Designing an antibody Fv against arsenate reductase

A loop cysteine with arginines around it marks this site on bacterial arsenate reductase. The site also takes in a nonpolar patch and several acidic side chains.

Target sequence: MAVNQEEGQRMVSDITSLRPKGRQPRGVVTLYHNPDCSTSRRALALIEASGEVPVVIEYLKTPPSSSRLKSLAREMGIPVRGLLRKKETVYAEHDLDDPKWSDDDLLGFVVQYPRLLERPIVETPNGARICRPAELVLDLLTYMNP

Starting antibody Fv: VH: QVQLVQSGAEVKKPGESVKVSCKASGYRFSRNLNHWVRQAPGQGLEWMGWILPIFDKAQYNEKFKGRVTITADKSTSTAYMELSSLRSEDTAVYYCARENEDTSYWGQGTTVTVSS VL: DIQMTQSPSSLSASVGDRVTITCKASQNNDDDVAWYQQKPGKAPKLLISSDNTLQSGVPSRFSGSGSGTDFTLTISSLQPEDFATYFCQQEDVFADTFGQGTKVEIK

Backbone model:
């Protein structure tokens, strides 16, 4: 008889994985991380200083899906174009400022060129943000309200 | 207006300790890193550590290996840096700073002179 | 630890000159470096943040560039008030690291 190895682990996570996409389980902190980026490393350090153990997604290695990215943008309350790093060479090369590009087009570019994704992105039960500066992550951590 | 006001100059003998205060105003003290940086005469800037007051969490430059302690009092919005077992090479101006990617605010500096 | 090496250690230039100061990091970083100006007897002042943003009140003659390990501060037309020492800085989780400084003297 196979014992469910998830029994007792991240019970909140298991329950909330049955919810619509775009919402995290209660009590889970997710960091979309580039370890070569100092702002991203600082955000990680701040989350750890709060006592949280985040789920770390190295998006350059494991890019989020188009639908996940669209959900993050909606959760942040920003347009899809707001997820993109304008400093990237590929942004100018493809004229991604041009309004001819639909949200789905822009998401396609991010999936093809993951360096286009602005970082760090932090998602908690309190919402999601691009944390630049990294200290914005502190607003997403519920137990820090003295 | 953001202000960081440090305690006054100190003259110390080798082996003693010094504790420099940094009173902050004009921003959310508890939710910002408070950095400490020193500058020996004619030399560059040397980072000593930071504290994040909301979690009472500090990080130190390994060079100081247990000689530095950084603390914060959230009720007074004041950070403290204590350097123990002073040596003549610890003679420097000590700065506190509030830094993030968008802004940088520095205290006026505290001169610590270590002489026999 | 990241180490930042600036060059030159000092330079002399005339008002109106284009001045460049370089900073080399011992490790690659995906962001730019921050640049500080320090005048004698004063605390350092942030000119350009590590996301390459010119700080409020800083004249547009100051700019930063570079990527990877090689970074440059440029003053496009040197002014008398630009006499100072300039530092680059990279933030790391375990340490902030400053370059050793470049003193700019007006001829």
């Amino acid at each position: 008889m196979a014992v469910n190895q998830e029994e007792g682990q991240r019970m909140v996570s298991d329950i909330t994985s049955l919810r619509p996409k775009g919402r995290q389980p209660r009590g889970v902190v997710t960091l979309y991380h580039n370890p070569d980026c100092s702002t991203s490393r600082r955000a990680l350090a701040l989350i750890e200083a709060s006592g949280e153990v985040p789920v770390v997604i190295e998006y350059l290695k494991t890019p989020p899906s188009s639908s996940r990215l669209k959900s993050l943008a909606r959760e942040m309350g920003i347009p899809v174009r707001g997820l993109l790093r304008k400093k990237e060479t590929v942004y100018a090369e493809h004229d991604l400022d041009d309004p001819k590009w639909s949200d789905d087009d822009l998401l396609g570019f991010v999936v093809q060129y993951p360096r286009l994704l602005e970082r760090p992105i932090v998602e908690t039960p309190n919402g999601a943000r691009i944390c630049r500066p990294a200290e914005l992550v502190l607003d997403l951590l519920t137990y820090m309200n003295p | 207006q953001v202000q960081l006001v440090q305690s006054g100059a100190e003259v110390k003998k080798p082996g003693e300790s010094v504790k420099v205060s940094c009173k902050a105003s004009g921003y959310r003290f508890s939710r910002n890193l408070n950095h400490w940086v020193r500058q020996a005469p004619g030399q560059g800037l040397e980072w000593m550590g930071w504290i994040l007051p909301i979690f009472d969490k500090a990080q130190y430059n390994e060079k100081f290996k247990g000689r530095v302690t950084i603390t914060a009092d959230k009720s007074t919005s004041t950070a403290y840096m204590e350097l123990s077992s002073l040596r003549s090479e610890d003679t420097a101006v000590y700065y506190c700073a509030r830094e993030n990617e968008d802004t940088s605010y520095w205290g006026q500096g505290t001169t610590v002179t270590v002489s026999s | 630890d990241i180490q930042m090496t600036q060059s030159p250690s000092s330079l002399s230039a005339s008002v109106g000159d284009r001045v460049t100061i370089t900073c080399k990091a011992s490790q690659n970083n995906d962001d730019d470096v921050a640049w500080y100006q320090q005048k004698p007897g004063k605390a350092p002042k942030l000119l350009i943040s590590s996301d390459n943003t010119l700080q409020s009140g800083v004249p547009s003659r100051f700019s930063g560039s570079g990527s990877g390990t090689d970074f440059t501060l440029t003053i496009s037309s040197l002014q008398p008030e630009d006499f100072a020492t300039y530092f680059c800085q990279q933030e790391d989780v375990f340490a902030d690291t400053f370059g050793q400084g470049t003193k700019v003297e007006i001829k």

Antibody residues are labelled HC (heavy chain) or LC (light chain) and numbered sequentially along each chain; residues with no chain label belong to the target. All structures and binding outcomes here are computed predictions, and none has been measured.

1. HC F55Y ranks about level with the starting design, which is retained. The tyrosine rests against Ala49, Ser50 and Leu138 just as the phenylalanine does, so this CDR-H2 position appears to accept either aromatic ring.

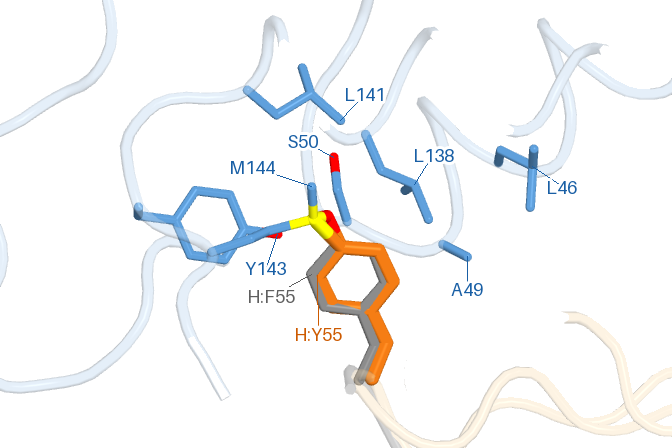
HC F55Y near Ala49, Ser50 and Leu138, with the old side chain gray, the new one orange and target residues blue. The close-ups each come from a single predicted structure, whose polar contacts are dashed; the discussion ignores those that don't recur across predictions.

2. HC L52R/LC D51G ranks far worse and is dropped. Originally HC Leu52 in CDR-H2 lies against Leu138, while LC Asp51 in CDR-L2 grazes Lys87 and Arg132. The mutant cannot be placed reliably on the target. A charge on the nonpolar patch or the loss of an acid near basic residues could be responsible.

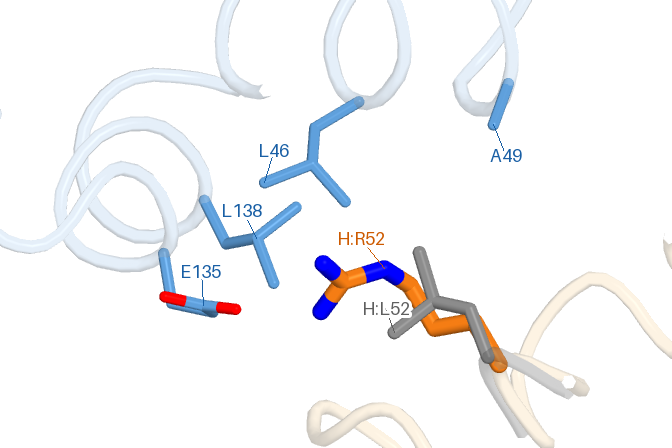
HC L52R, overlaid on the earlier pose, near Leu46, Glu135 and Leu138.

3. HC E101K/LC D31N leaves the ranking essentially unchanged and is not adopted. In CDR-H3, HC Lys101 gives up the glutamate's hydrogen bond to Thr39 and leans on Arg132. In CDR-L1, LC Asn31 trades salt bridges with Arg119 and Arg132 for hydrogen bonds to Ser38, Thr39 and Arg132. The antibody shifts, and gains may offset losses.

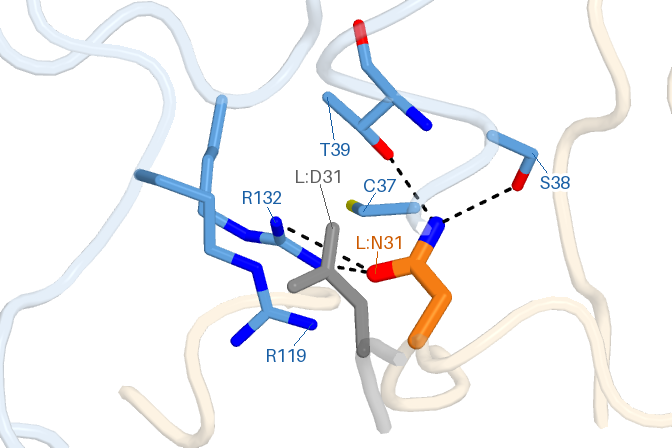
LC D31N near Ser38, Thr39 and Arg132, with the old binder overlaid on the new pose.

4. HC R28N is predicted to be harmful and is discarded. HC Arg28 in CDR-H1 forms a salt bridge with Asp139, which a shorter, neutral asparagine cannot reproduce. That probably explains the loss, although the mutant's pose is uncertain.

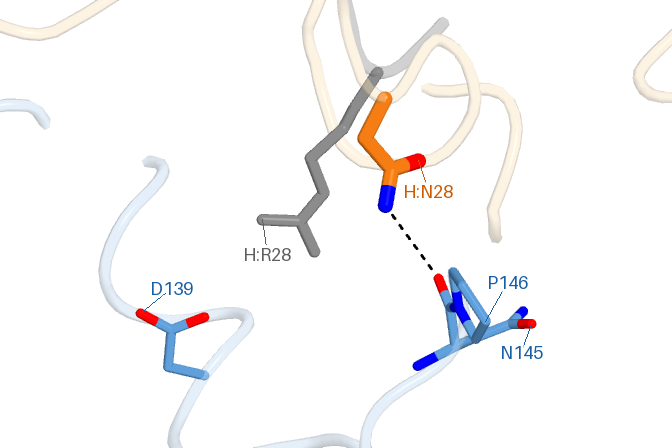
HC R28N beside Asp139, Asn145 and Pro146.

5. HC F55N ranks much lower, so the phenylalanine stays. No dependable pose emerges, but a small polar amide is presumably a poor replacement for a ring that covers Ala49, Ser50 and Leu138.

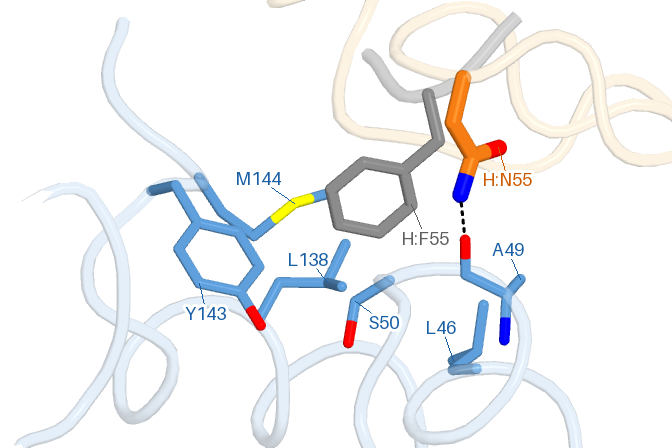
HC F55N facing Ala49, Ser50 and Leu138.

6. HC E99P is predicted to be harmless, but brings no gain and is not kept. HC Glu99 in CDR-H3 only brushes Glu135, and proline makes no lasting contact. Nearby, HC Asn100 leaves Pro133 and HC Glu101 leaves Thr39; the contacts do not explain why this costs so little.

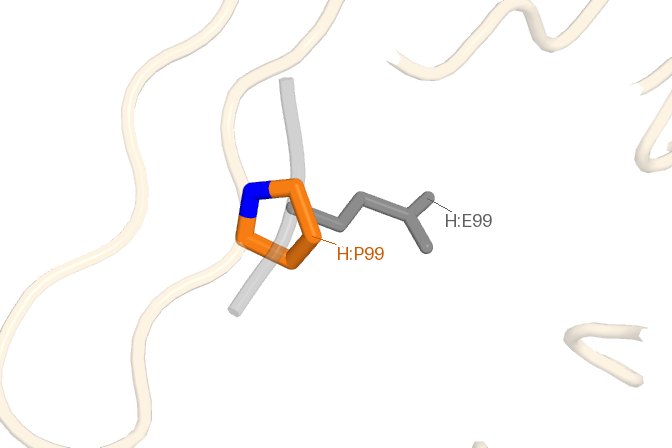
HC E99P, with no target residue near enough to draw.

7. HC F55L/LC A95P ranks far lower and is rejected. Leucine preserves the nonpolar character of HC Phe55 but lacks its flat ring. LC Ala95 has no stable target contact, yet proline there could distort CDR-L3. The pose is unresolved, and either substitution could be at fault.

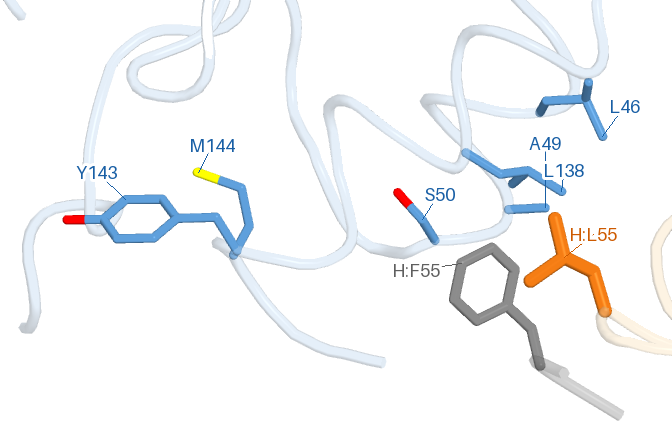
HC F55L near Ala49, Ser50 and Leu138.

8. HC F55V/LC D31E is predicted to be very harmful and is set aside. Valine may be too short to span the patch under HC Phe55, while glutamate lengthens the acid that pairs with Arg119 and Arg132. The model gives no trustworthy placement, and the two effects cannot be separated.

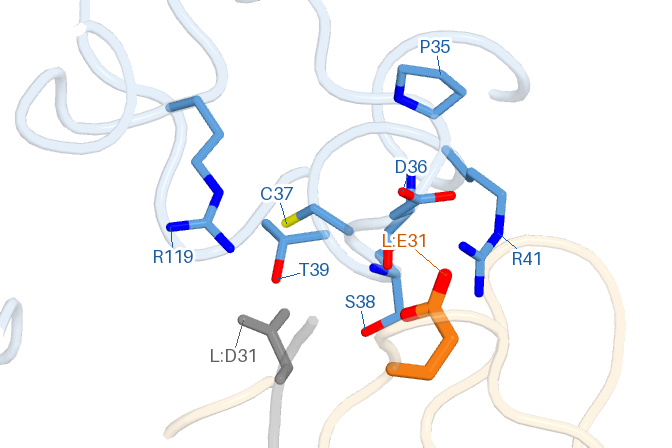
LC D31E, overlaid on the earlier pose, near Ser38, Thr39 and Arg119.

9. HC L33F/LC D31E ranks far better and becomes the best design so far. Where HC Leu33 in CDR-H1 hardly reaches Arg42 and Glu135, phenylalanine packs against both and against Leu46, apparently filling a gap. LC Glu31 keeps the salt bridge with Arg132, loses the one with Arg119 and hydrogen-bonds to Thr39. Elsewhere, HC Glu101 pairs with Arg42, and HC Arg31 gains contacts with Leu138 and the Met144 backbone. The credit belongs to the substitutions jointly.

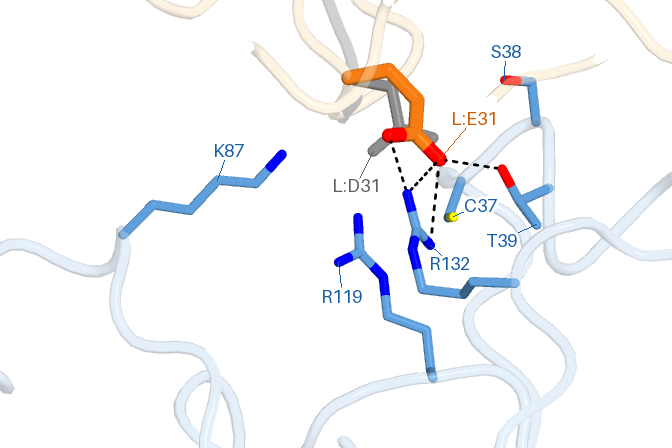
LC D31E among Thr39, Lys87, Arg119 and Arg132.

10. HC N32Y/F33Y ranks higher still, and both substitutions are carried forward. HC Asn32 has no persistent partner, whereas HC Tyr32 lies against Glu135. HC Tyr33 preserves the packing with Arg42, Leu46 and Glu135. HC Asn100 also reaches Glu135, and HC Glu101 hydrogen-bonds to the Ala134 backbone. Fuller coverage of this helix plausibly accounts for the pair's gain.

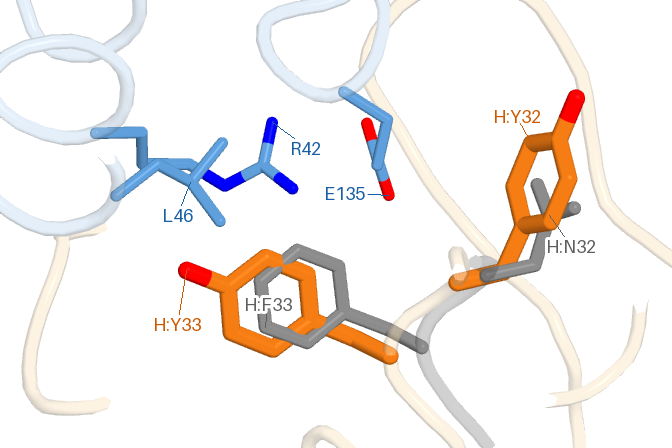
HC N32Y/F33Y beside Arg42, Leu46 and Glu135.

11. HC D102V is predicted to be helpful and joins the best design so far. Both side chains at this CDR-H3 position touch Pro133, but nonpolar valine is probably a better match for the proline ring than a carboxylate, which prefers water. The gain comes even though LC Glu91 loses its salt bridge with Arg42.

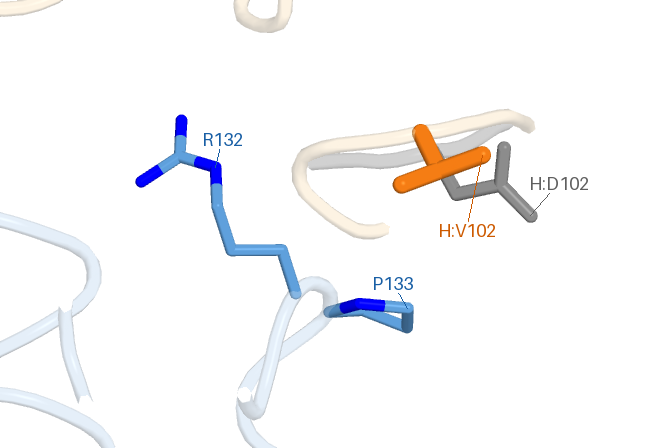
HC D102V next to Arg132 and Pro133.

12. With LC S50W the design ranks far worse, and serine is retained. LC Ser50 in CDR-L2 skims Lys87, while tryptophan finds no steady partner. HC Asn100 loses Glu135 and LC Asn29 loses a hydrogen bond to Ser38, suggesting that the added bulk disturbs the fit elsewhere.

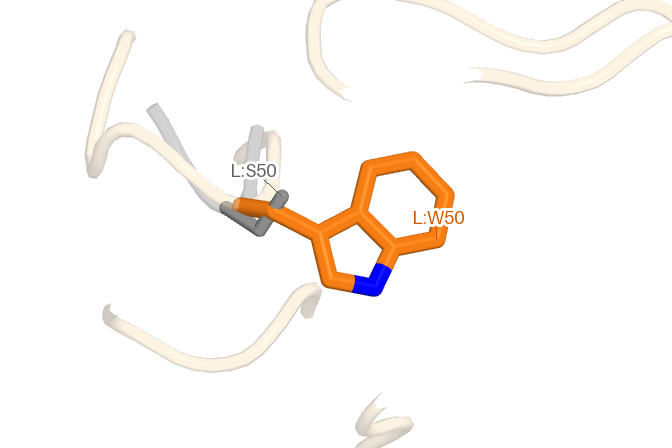
LC S50W, with no target residue within drawing range.

13. LC S50D/V93W ranks much lower and is abandoned. LC Val93 in CDR-L3 sits against Arg41 and Arg42, where tryptophan may be too large. Aspartate could in principle suit nearby Lys87, but it also adds charge beside LC Asp51. With no reliable pose and both changed together, the cause remains open.

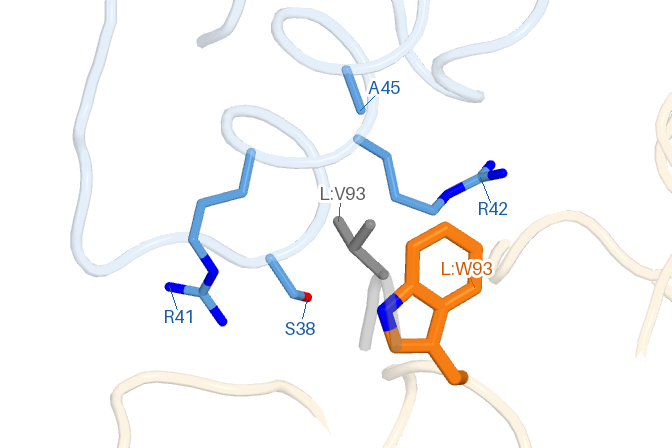
LC V93W, overlaid on the earlier pose, near Arg41, Arg42 and Ala45.

14. LC N29V/E31D ranks worse and is not kept. LC Asn29 in CDR-L1 holds Ser38 through backbone and side-chain hydrogen bonds, whereas valine merely grazes Asp36. The shorter LC Asp31 settles on Cys37 and Ser38, giving up Thr39 and the salt bridges with Lys87 and Arg132. Either set of lost polar contacts may matter.

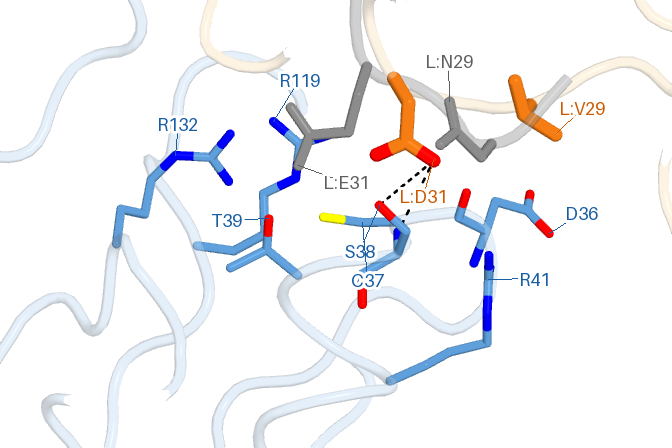
LC N29V/E31D near Asp36, Ser38, Thr39 and Arg132.

15. LC D51W is predicted to be strongly harmful, so aspartate stays. In the best design so far, LC Asp51 forms a salt bridge with Arg132. Tryptophan lies against Lys87 instead, and HC contacts with Leu46, Ala134 and Glu135 are lost. Bulk seems a poor exchange for charge pairing here.

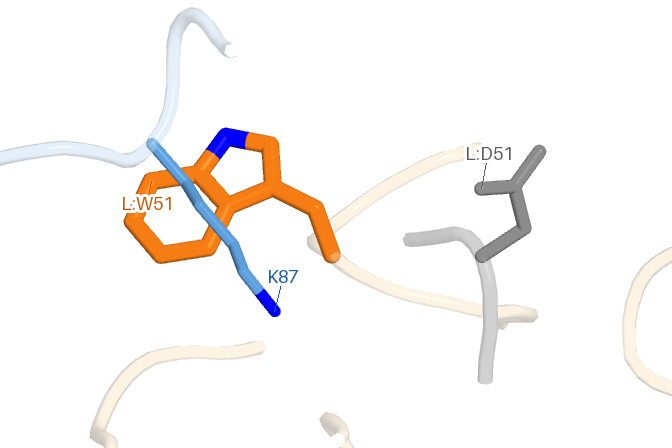
LC D51W beside Lys87, with the old binder overlaid on the new pose.

16. HC E101F ranks far lower and is discarded. The glutamate hydrogen-bonds to Thr39 and the Ala134 backbone and pairs with Arg42; phenylalanine can do none of this and scarcely meets Arg42. Lysine is tolerated in mutant 3, although with a second substitution and an earlier design, so polarity may matter more than negative charge alone.

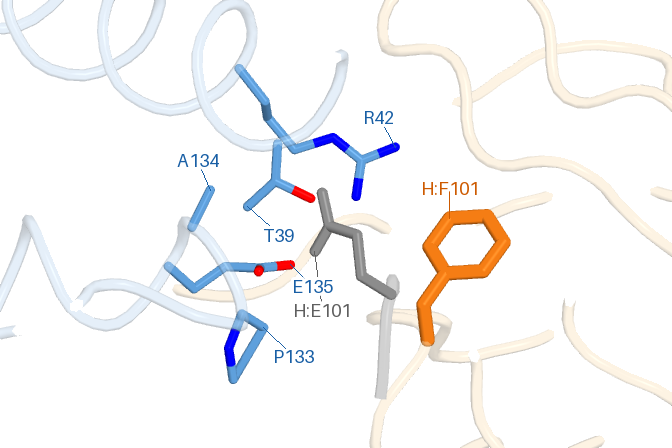
HC E101F among Thr39, Arg42, Ala134 and Glu135.

17. HC Y33K/LC V93I ranks lower and is dropped. Lysine replaces the aromatic packing with a positive charge close to Arg42, which probably repels it. LC Ile93 keeps the valine's contact with Arg41 but loses Arg42. The pose moves and LC Asp92 loses its salt bridge with Arg41, though neither substitution can be blamed alone.

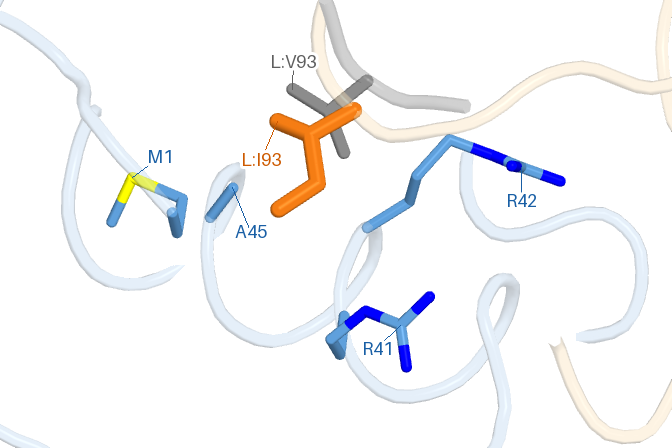
LC V93I near Arg41 and Arg42, with the old binder overlaid on the new pose.

The best design overall is mutant 11, which carries HC N32Y/L33Y/D102V and LC D31E relative to the start. It ranks far better than the starting design, and its interface is predicted with confidence.

Final sequence: VH: QVQLVQSGAEVKKPGESVKVSCKASGYRFSRYYNHWVRQAPGQGLEWMGWILPIFDKAQYNEKFKGRVTITADKSTSTAYMELSSLRSEDTAVYYCARENEVTSYWGQGTTVTVSS VL: DIQMTQSPSSLSASVGDRVTITCKASQNNDEDVAWYQQKPGKAPKLLISSDNTLQSGVPSRFSGSGSGTDFTLTISSLQPEDFATYFCQQEDVFADTFGQGTKVEIK

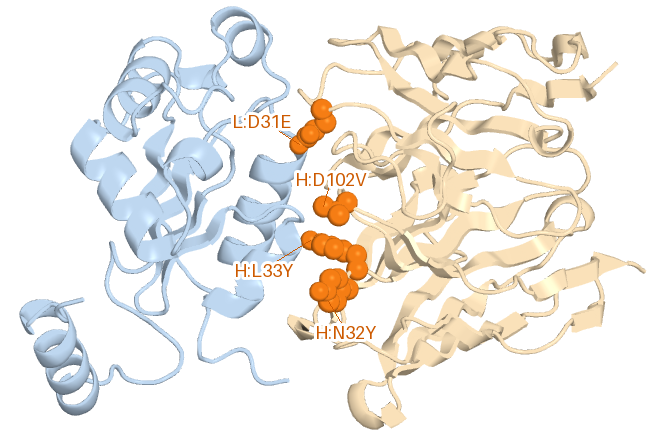
The final complex, with the target pale blue, the antibody pale orange and side chains that differ from the start as orange spheres.

Against this target, the predictions favor an HC that supplies aromatic and nonpolar packing. This means rings at HC 32 and 33 over Arg42, Leu46 and Glu135, phenylalanine or tyrosine at HC 55 over Ala49, Ser50 and Leu138, and valine at HC 102 against Pro133. They also favor keeping HC Arg28 opposite Asp139 and the polar HC Glu101 between Thr39, Arg42 and Ala134.

The preferred LC meets the basic surface around Cys37 with acids. LC Asp30 pairs with Arg115 and Arg119, LC Glu31, LC Asp32 and LC Asp51 share Lys87 and Arg132, and LC Asp92 meets Arg41, while LC Asn29 hydrogen-bonds to Ser38. Several of these assignments rest on modelled contacts or paired substitutions only. The predictions argue against tryptophan at LC 50 or 51, phenylalanine at HC 101 and loss of the ring at HC 55, and more tentatively against positive charge at HC 33 or 52.